Student: Which residue stands out at this site on holo-[acyl-carrier-protein] synthase, from the Terrabacteria group?

Tutor: A tryptophan, lying among leucines and a phenylalanine, with arginines nearby. All structures and binding changes here are predictions, not measurements.

Student: The target sequence is: MILGLGVDIIEIKRVEQALTRRPSLLRRLFTPEEVRYCEARPGSRYAHFAGRFAAKEAVAKALGRSLGWRDVAVQNNELGKPTVVLSGRAREAAEGGSIYLSISHSRDYAVAQAVFWVPEPGQEGLPYADE

The starting minibinder, our first template, is: SEEEEAEKALDKIEVALIAKVKEKYPNDLEKYIDKKDEVKKKYGFYSPDDPNAPKKYSKEHLEKVKKKAKEYAELLKQ

This is the structural model for those sequences.
Amino acid sequence: MILGLGVDIIEIKRVEQALTRRPSLLRRLFTPEEVRYCEARPGSRYAHFAGRFAAKEAVAKALGRSLGWRDVAVQNNELGKPTVVLSGRAREAAEGGSIYLSISHSRDYAVAQAVFWVPEPGQEGLPYADE
Amino acid sequence: SEEEEAEKALDKIEVALIAKVKEKYPNDLEKYIDKKDEVKKKYGFYSPDDPNAPKKYSKEHLEKVKKKAKEYAELLKQ
Repeated sequence: MILGLGVDIIEIKRVEQALTRRPSLLRRLFTPEEVRYCEARPGSRYAHFAGRFAAKEAVAKALGRSLGWRDVAVQNNELGKPTVVLSGRAREAAEGGSIYLSISHSRDYAVAQAVFWVPEPGQEGLPYADE
Repeated sequence: SEEEEAEKALDKIEVALIAKVKEKYPNDLEKYIDKKDEVKKKYGFYSPDDPNAPKKYSKEHLEKVKKKAKEYAELLKQ
């Protein structure tokens, strides 16, 4: 069952301005792996940073918790799909469940959505199961 | 347990304060980040190794944190 939902939207320009004005924010907000991913894409780096920022906010909302910035990290699997890596209190809050993440951006905005889902006891069956 | 209930209550207070911080600084991302981190330091769950950690989470500690949180929320309105 779904235990939580989170969505966050942010202007890419605001993320760009913040990171440009205060480069130390990169290390406060993002893991080294996240920075490498975004910087490998120089034409759209701030869209990717903004997407990750929105993802961290969306996951916190889905869990109903205040989380450390890097306790929620975004990785991309071998197909390029974003996934969530949780550590610290974020991992504890999601114990027994899964976080599903989607990230999108346009020219001006990045948006992320997170769903916190937990299997129902004994309810793993097909949509046609008789009960 | 009483400690687990106090931790959950502290989490709810922290989330509420962060929501107010976001409301106050909707267009100033840097200030939002800094204030969020400030709230987390003051009202988050302390590590046992933190020299400023409360000795024990109790109803008295929770009430003290609630009072401080109300004061901080009033400061954010200014």

What happens with the mutations Y32K and D34E?

Tutor: Binder Tyr32 rests on target Phe53 and hydrogen-bonds to Glu57, while binder Asp34 pairs with target Arg22 and Arg28. Predicted affinity decreases sharply, and no reliable pose emerges. Asp34's replacement keeps its charge, so the lost ring is the likelier, though unproven, cause.

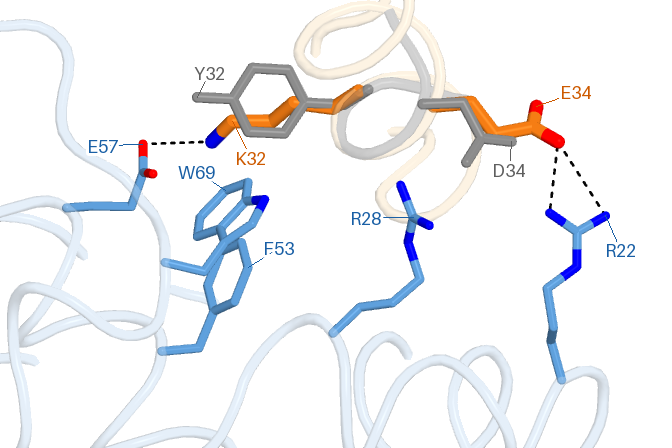
Y32K and D34E near target Arg22, Arg28, Phe53 and Glu57, with old side chains gray, new ones orange and target residues blue. Dashes in these pictures mark polar contacts in a single prediction; the text follows the consensus of the predictions, so the two can differ.

Student: What about K22N with E30M?

Tutor: Binder Lys22 forms salt bridges with target Asp8 and Glu57, and binder Glu30 with target Arg21 and Arg22. This variant comes out far behind in the prediction. Asn22 finds no lasting partner, and Met30 lies against target Ala18, Arg22 and Leu25, packing that apparently cannot replace the charge pairs.

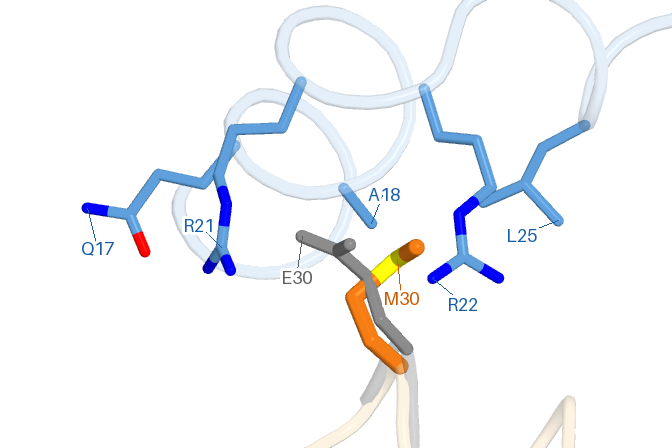
E30M beside target Ala18, Arg21, Arg22 and Leu25.

Student: And N27D, E30Y and Y32E?

Tutor: Binder Asn27 hydrogen-bonds to target Arg14, Glu30 meets the target's arginines, and Tyr32 its Phe53 and Glu57. The set is expected to hurt badly, leaving the placement uncertain. An acid at 32 may be repelled by target Glu57.

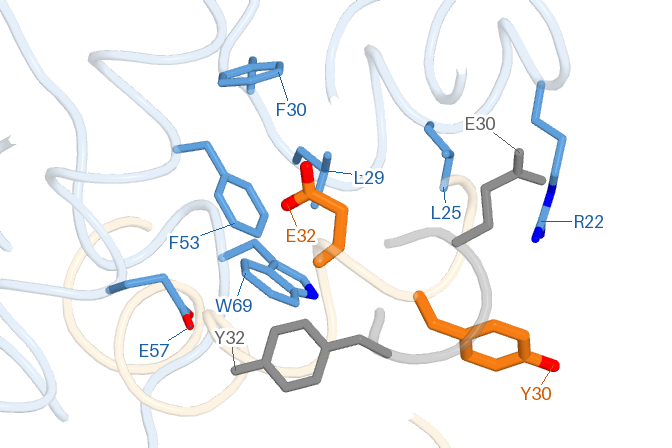
E30Y and Y32E on the template's pose, near target Arg22, Phe53 and Glu57.

Student: D11E and E14H?

Tutor: In the first helix, binder Asp11 pairs with target Arg65 and Arg89, and binder Glu14 hydrogen-bonds to target Ser66. Predicted affinity barely moves, so the template stays. Glu11 gives up the salt bridges but bonds to the backbone of target Ser66, which His14 touches. This edge seems adaptable.

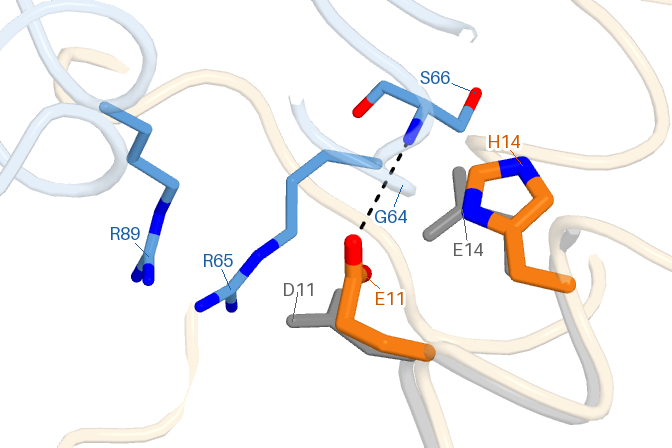
D11E and E14H near target Arg65, Ser66 and Arg89.

Student: K22L, I33S and K36R?

Tutor: Binder Ile33 nestles among target Leu25, Leu29, Phe53 and Trp69. Binder Lys36 leans on that tryptophan and, like Lys22, pairs with target Glu57. Predicted affinity decreases steeply, with no dependable pose. Serine probably suits that oily pocket poorly, and leucine cannot pair with acids.

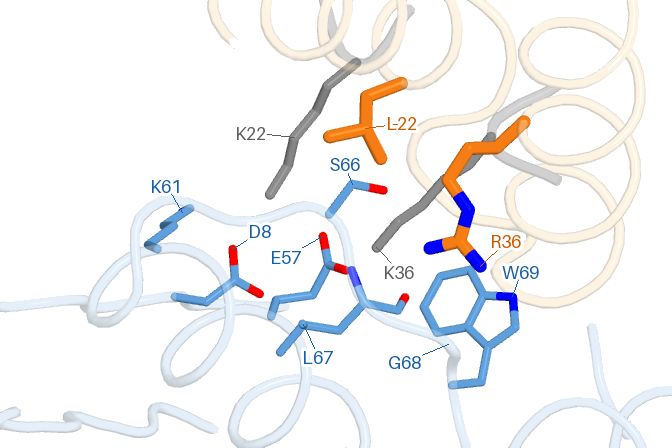
K22L and K36R on the template's pose, near target Asp8, Glu57 and Trp69.

Student: How about I18L, D37N and K40I?

Tutor: Binder Ile18 grazes target Ser66, whose backbone bonds to binder Lys40. Binder Asp37 pairs with target Arg28 and hydrogen-bonds to Trp69. The variant comes out well behind in the prediction, without a settled pose. Removing the charges at 37 and 40 may be why.

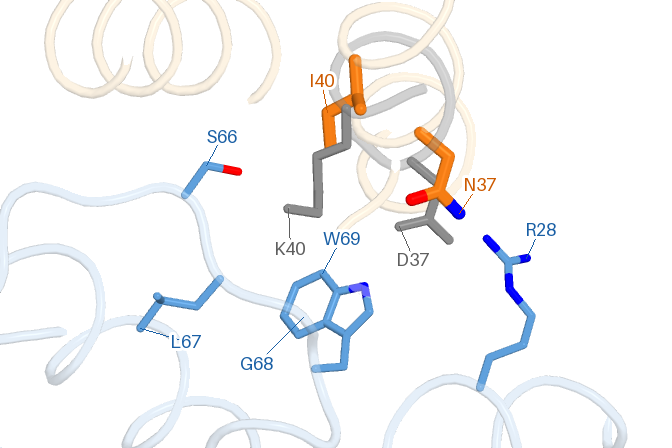
K40I and D37N near target Arg28, Ser66 and Trp69.

Student: E30D, Y32W and I33G?

Tutor: These replace the binder's contacts with target Arg21 and Arg22, Glu57, and the oily pocket, respectively. They are expected to hurt greatly, and the docking is unclear. Glycine would leave the pocket empty and could loosen the binder's second helix.

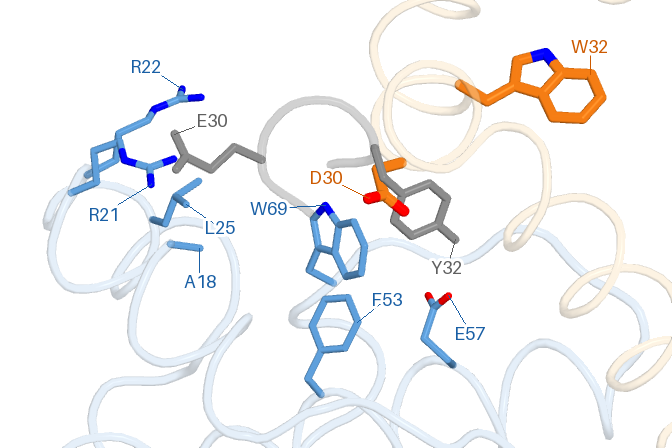
E30D and Y32W on the template's pose, near target Arg21, Arg22, Phe53 and Glu57.

Student: K40R and Y46D?

Tutor: Binder Lys40 bonds to the backbone of target Ser66, while Tyr46, in a binder loop, has no regular partner. Predicted affinity increases, and this becomes the template. Arg40 bonds to the backbone of target Leu67 and lies along Leu67 and Gly68, and binder Asp11 gains a bond to target Ser66. Arginine's broad, hydrogen-donating tip plausibly suits exposed backbone, though Asp46 could help without touching the target.

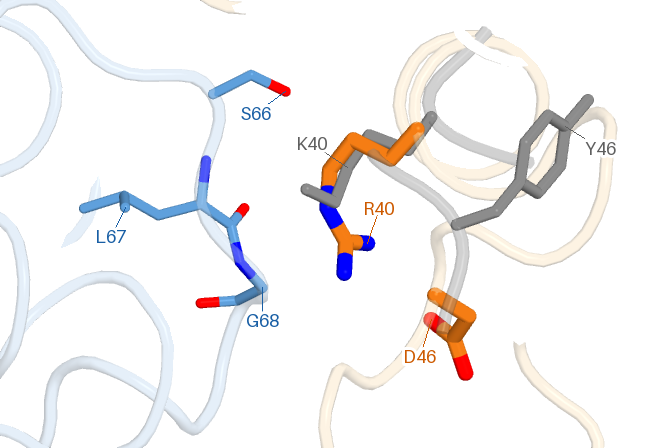
K40R and Y46D, with target Ser66, Leu67 and Gly68.

Student: K22M and K36M?

Tutor: Both binder lysines pair with target Glu57, and Lys22 also with Asp8. Predicted affinity decreases heavily, and no trustworthy pose remains. Methionine has similar length but no charge, suggesting these acids need a positive partner.

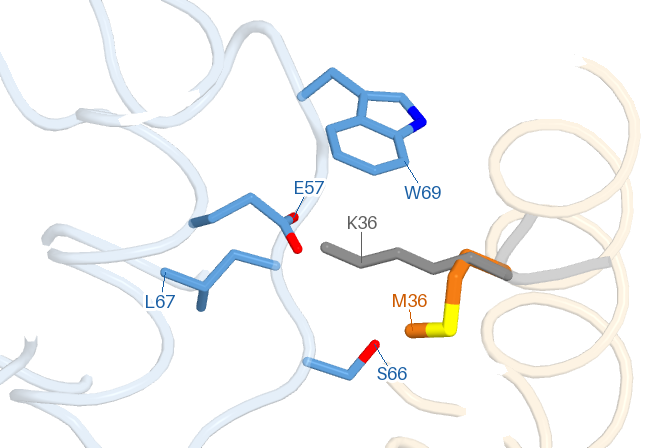
K36M near target Glu57 and Trp69.

Student: K22F, K36Q and F45T?

Tutor: Besides those same lysines, this changes binder Phe45, which brushes target Arg89. The variant lands far behind in the prediction, its position unresolved. Again, the target's acids would lose their partners.

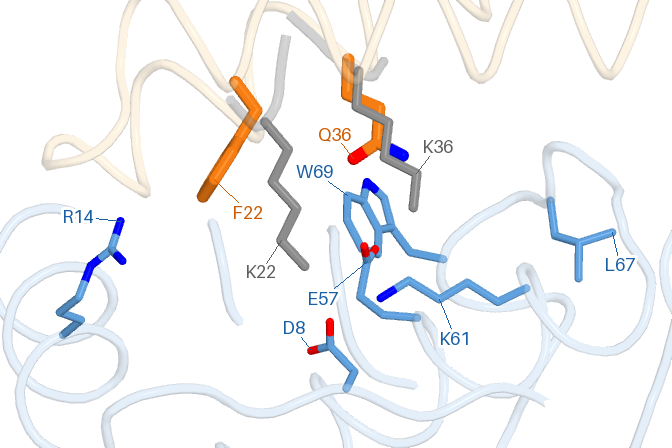
K22F and K36Q near target Asp8, Glu57 and Trp69.

Student: I18Y, L29Y and R40E?

Tutor: Binder Ile18 skims target Ser66, and Arg40 holds that loop. Binder Leu29 sits against target Ile10, Arg14, Val15, Ala18 and Phe53. The combination is expected to hurt considerably. Tyr18 still only skims, Tyr29 loses target Ala18 but bonds to Glu11's backbone, and Glu40 trades target Leu67 for Ser66 and Arg89. Binder Asp11 and Glu14 lose their bonds to Ser66, so the new contacts may cost better ones.

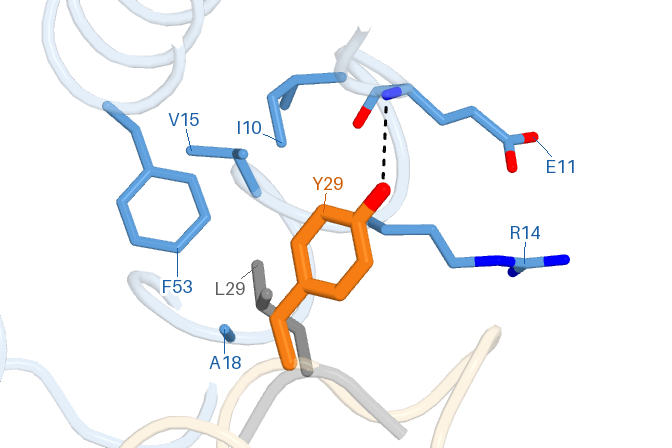
L29Y among target Ile10, Glu11, Val15, Ala18 and Phe53.

Student: Y32A and D37R?

Tutor: Binder Tyr32 covers target Phe53, and Asp37 links target Arg28 and Trp69. Predicted affinity decreases sharply, with no convincing pose. Alanine removes the ring, and Arg37 would face a like charge; either could be responsible.

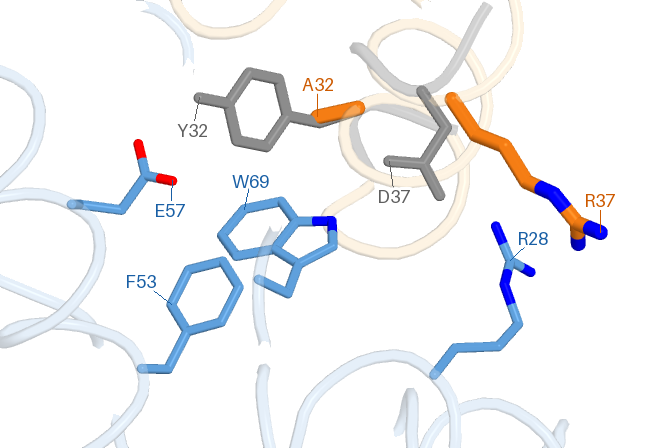
Y32A and D37R near target Arg28, Phe53, Glu57 and Trp69.

Student: E14L, I33L and D37N?

Tutor: Binder Glu14 engages target Ser66 and, in this template, Arg89; Ile33 fills the pocket, and Asp37 holds target Arg28 and Trp69. The variant comes out far behind in the prediction. Leu33 keeps the pocket contacts, but Leu14 merely touches Ser66, Asn37 hardly reaches Arg28, and binder Asp34 loses that arginine too. Lost polar bonds seem the likeliest cause.

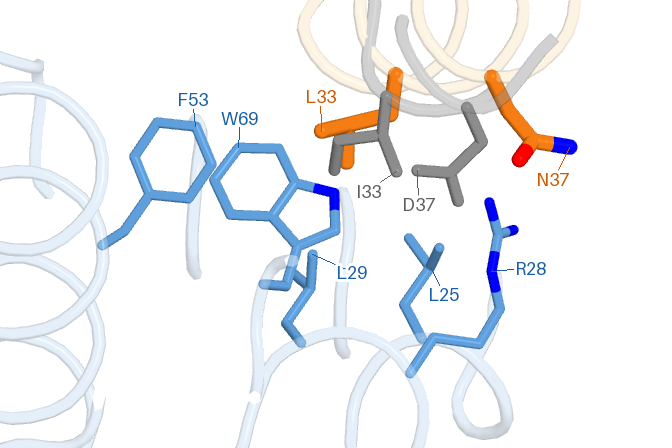
I33L and D37N near target Leu25, Arg28, Phe53 and Trp69.

Student: E14Q and I33V?

Tutor: These alter the same binder contacts with target Ser66, Arg89 and the pocket. Predicted affinity is essentially unchanged, and the template stands. Gln14 keeps the Ser66 bond without the salt bridge, and Val33 loses only target Leu25. Apparently 14 needs no charge, and 33 can shrink a little.

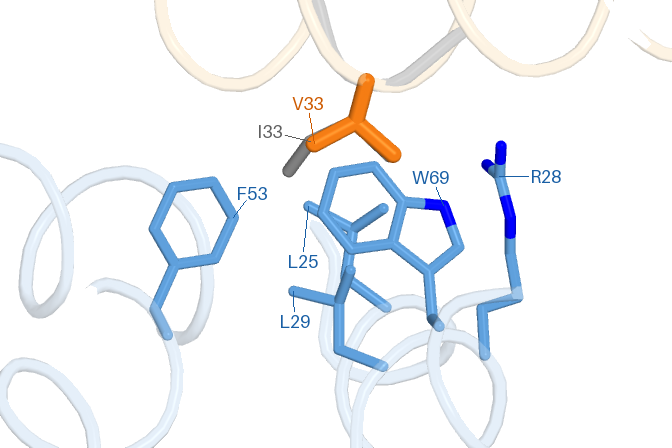
I33V among target Leu25, Leu29, Phe53 and Trp69.

Student: E14D and R40A?

Tutor: Binder Glu14 and Arg40 hydrogen-bond to the target loop, at Ser66 and Leu67. The pair is expected to hurt substantially. Asp14 touches Ser66 without bonding, Ala40 makes no lasting contact, and binder Asp11 loses its Ser66 bond. The shorter side chains probably cannot hold this loop.

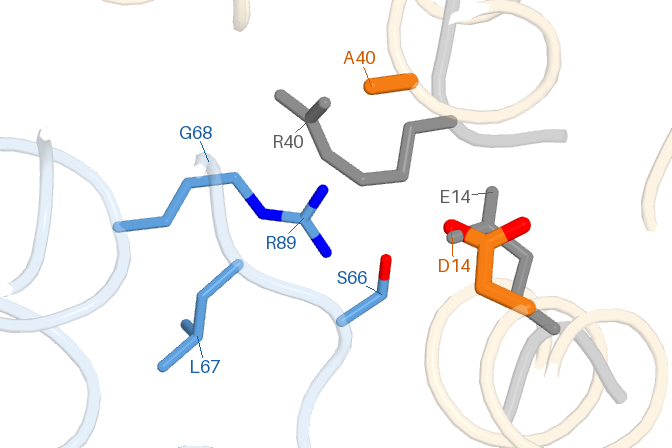
E14D and R40A near target Ser66, Leu67, Gly68 and Arg89.

Student: E14D with N27Q and F45Y?

Tutor: Binder Glu14 bonds to target Ser66 and Asn27 to target Arg14, while Phe45 grazes target Arg89. Predicted affinity decreases greatly. Without a credible pose, contacts cannot explain why such mild substitutions cost so much.

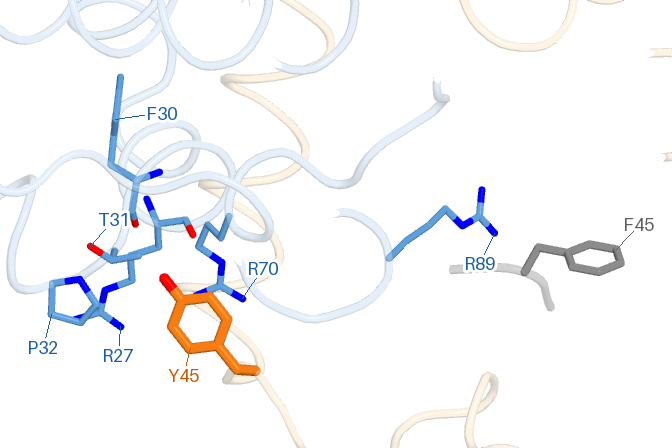
F45Y on the template's pose, near target Arg27, Arg70 and Arg89.

Student: D34Q and D37S?

Tutor: Both binder aspartates pair with target Arg28, and Asp34 also with Arg22. This variant falls far behind in the prediction. Gln34 and Ser37 scarcely reach Arg28, and the hydrogen bond to target Trp69 disappears. This positive patch appears to want negative charge.

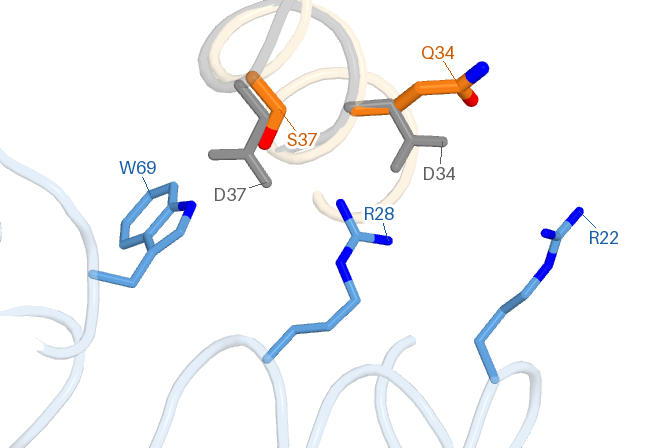
D37S and D34Q near target Arg22, Arg28 and Trp69.

Student: V15A, K36H and F45L?

Tutor: Binder Val15 touches target Arg65, Lys36 meets target Glu57 and Trp69, and Phe45 skims target Arg89. Together the mutations are expected to help, and they are kept. Ala15 still touches Arg65, His36 keeps Trp69 but drops the salt bridge, and Leu45 has no steady partner. Binder Tyr32 now reaches Trp69, Arg40 bonds to target Ser66, and Asp11 bonds to Ser66 backbone to backbone, though losing its Arg65 salt bridge. A closer fit may explain the gain, but no mutation can be credited alone.

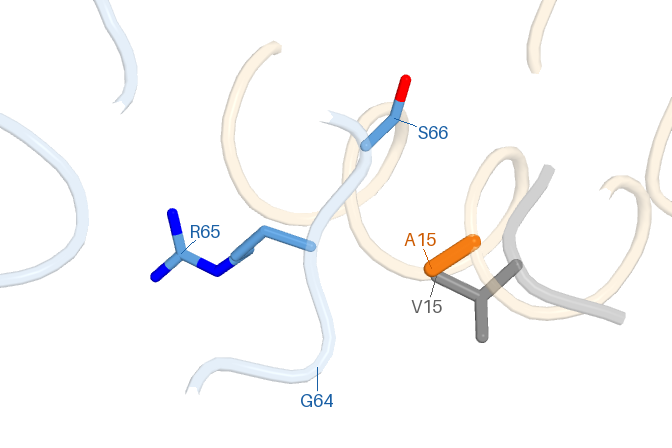
V15A beside target Gly64, Arg65 and Ser66.

Student: Which design is best overall?

Tutor: That one, carrying V15A, K36H, K40R, F45L and Y46D, with a confidently modelled interface and predicted affinity far above the start: SEEEEAEKALDKIEAALIAKVKEKYPNDLEKYIDKHDEVRKKYGLDSPDDPNAPKKYSKEHLEKVKKKAKEYAELLKQ

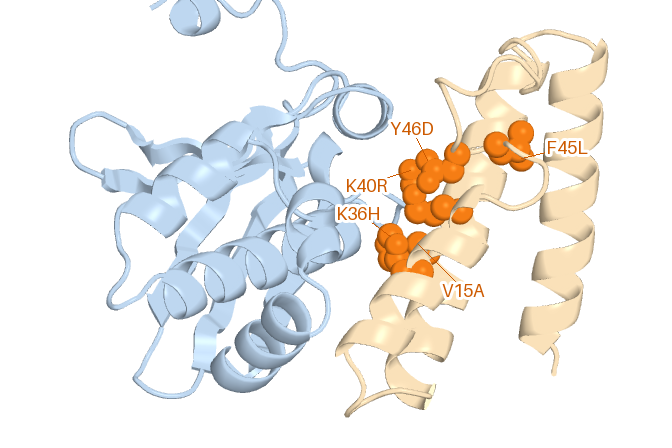
The final complex, target pale blue and binder pale orange, with side chains that differ from the start as orange spheres.

Student: So what does this target want?

Tutor: The predictions favor a hydrophobic core on the binder's second helix: leucine at 29, isoleucine or valine at 33, and tyrosine at 32, covering the target's Phe53, Trp69 and their neighbors. Around it, they favor acids at binder 30, 34 and 37 for target Arg21, Arg22 and Arg28, lysine at 22 for target Asp8 and Glu57, and asparagine at 27 for target Arg14. With Lys22 present, histidine can serve at 36. The target's Ser66 loop suits arginine at binder 40 and a polar residue longer than aspartate at 14.

Since mutations always come in groups, these preferences are inferences. The predictions argue against emptying the pocket, replacing Tyr32, neutralizing Lys22 or the second helix's interface acids, and putting a nonpolar or acidic residue at 40.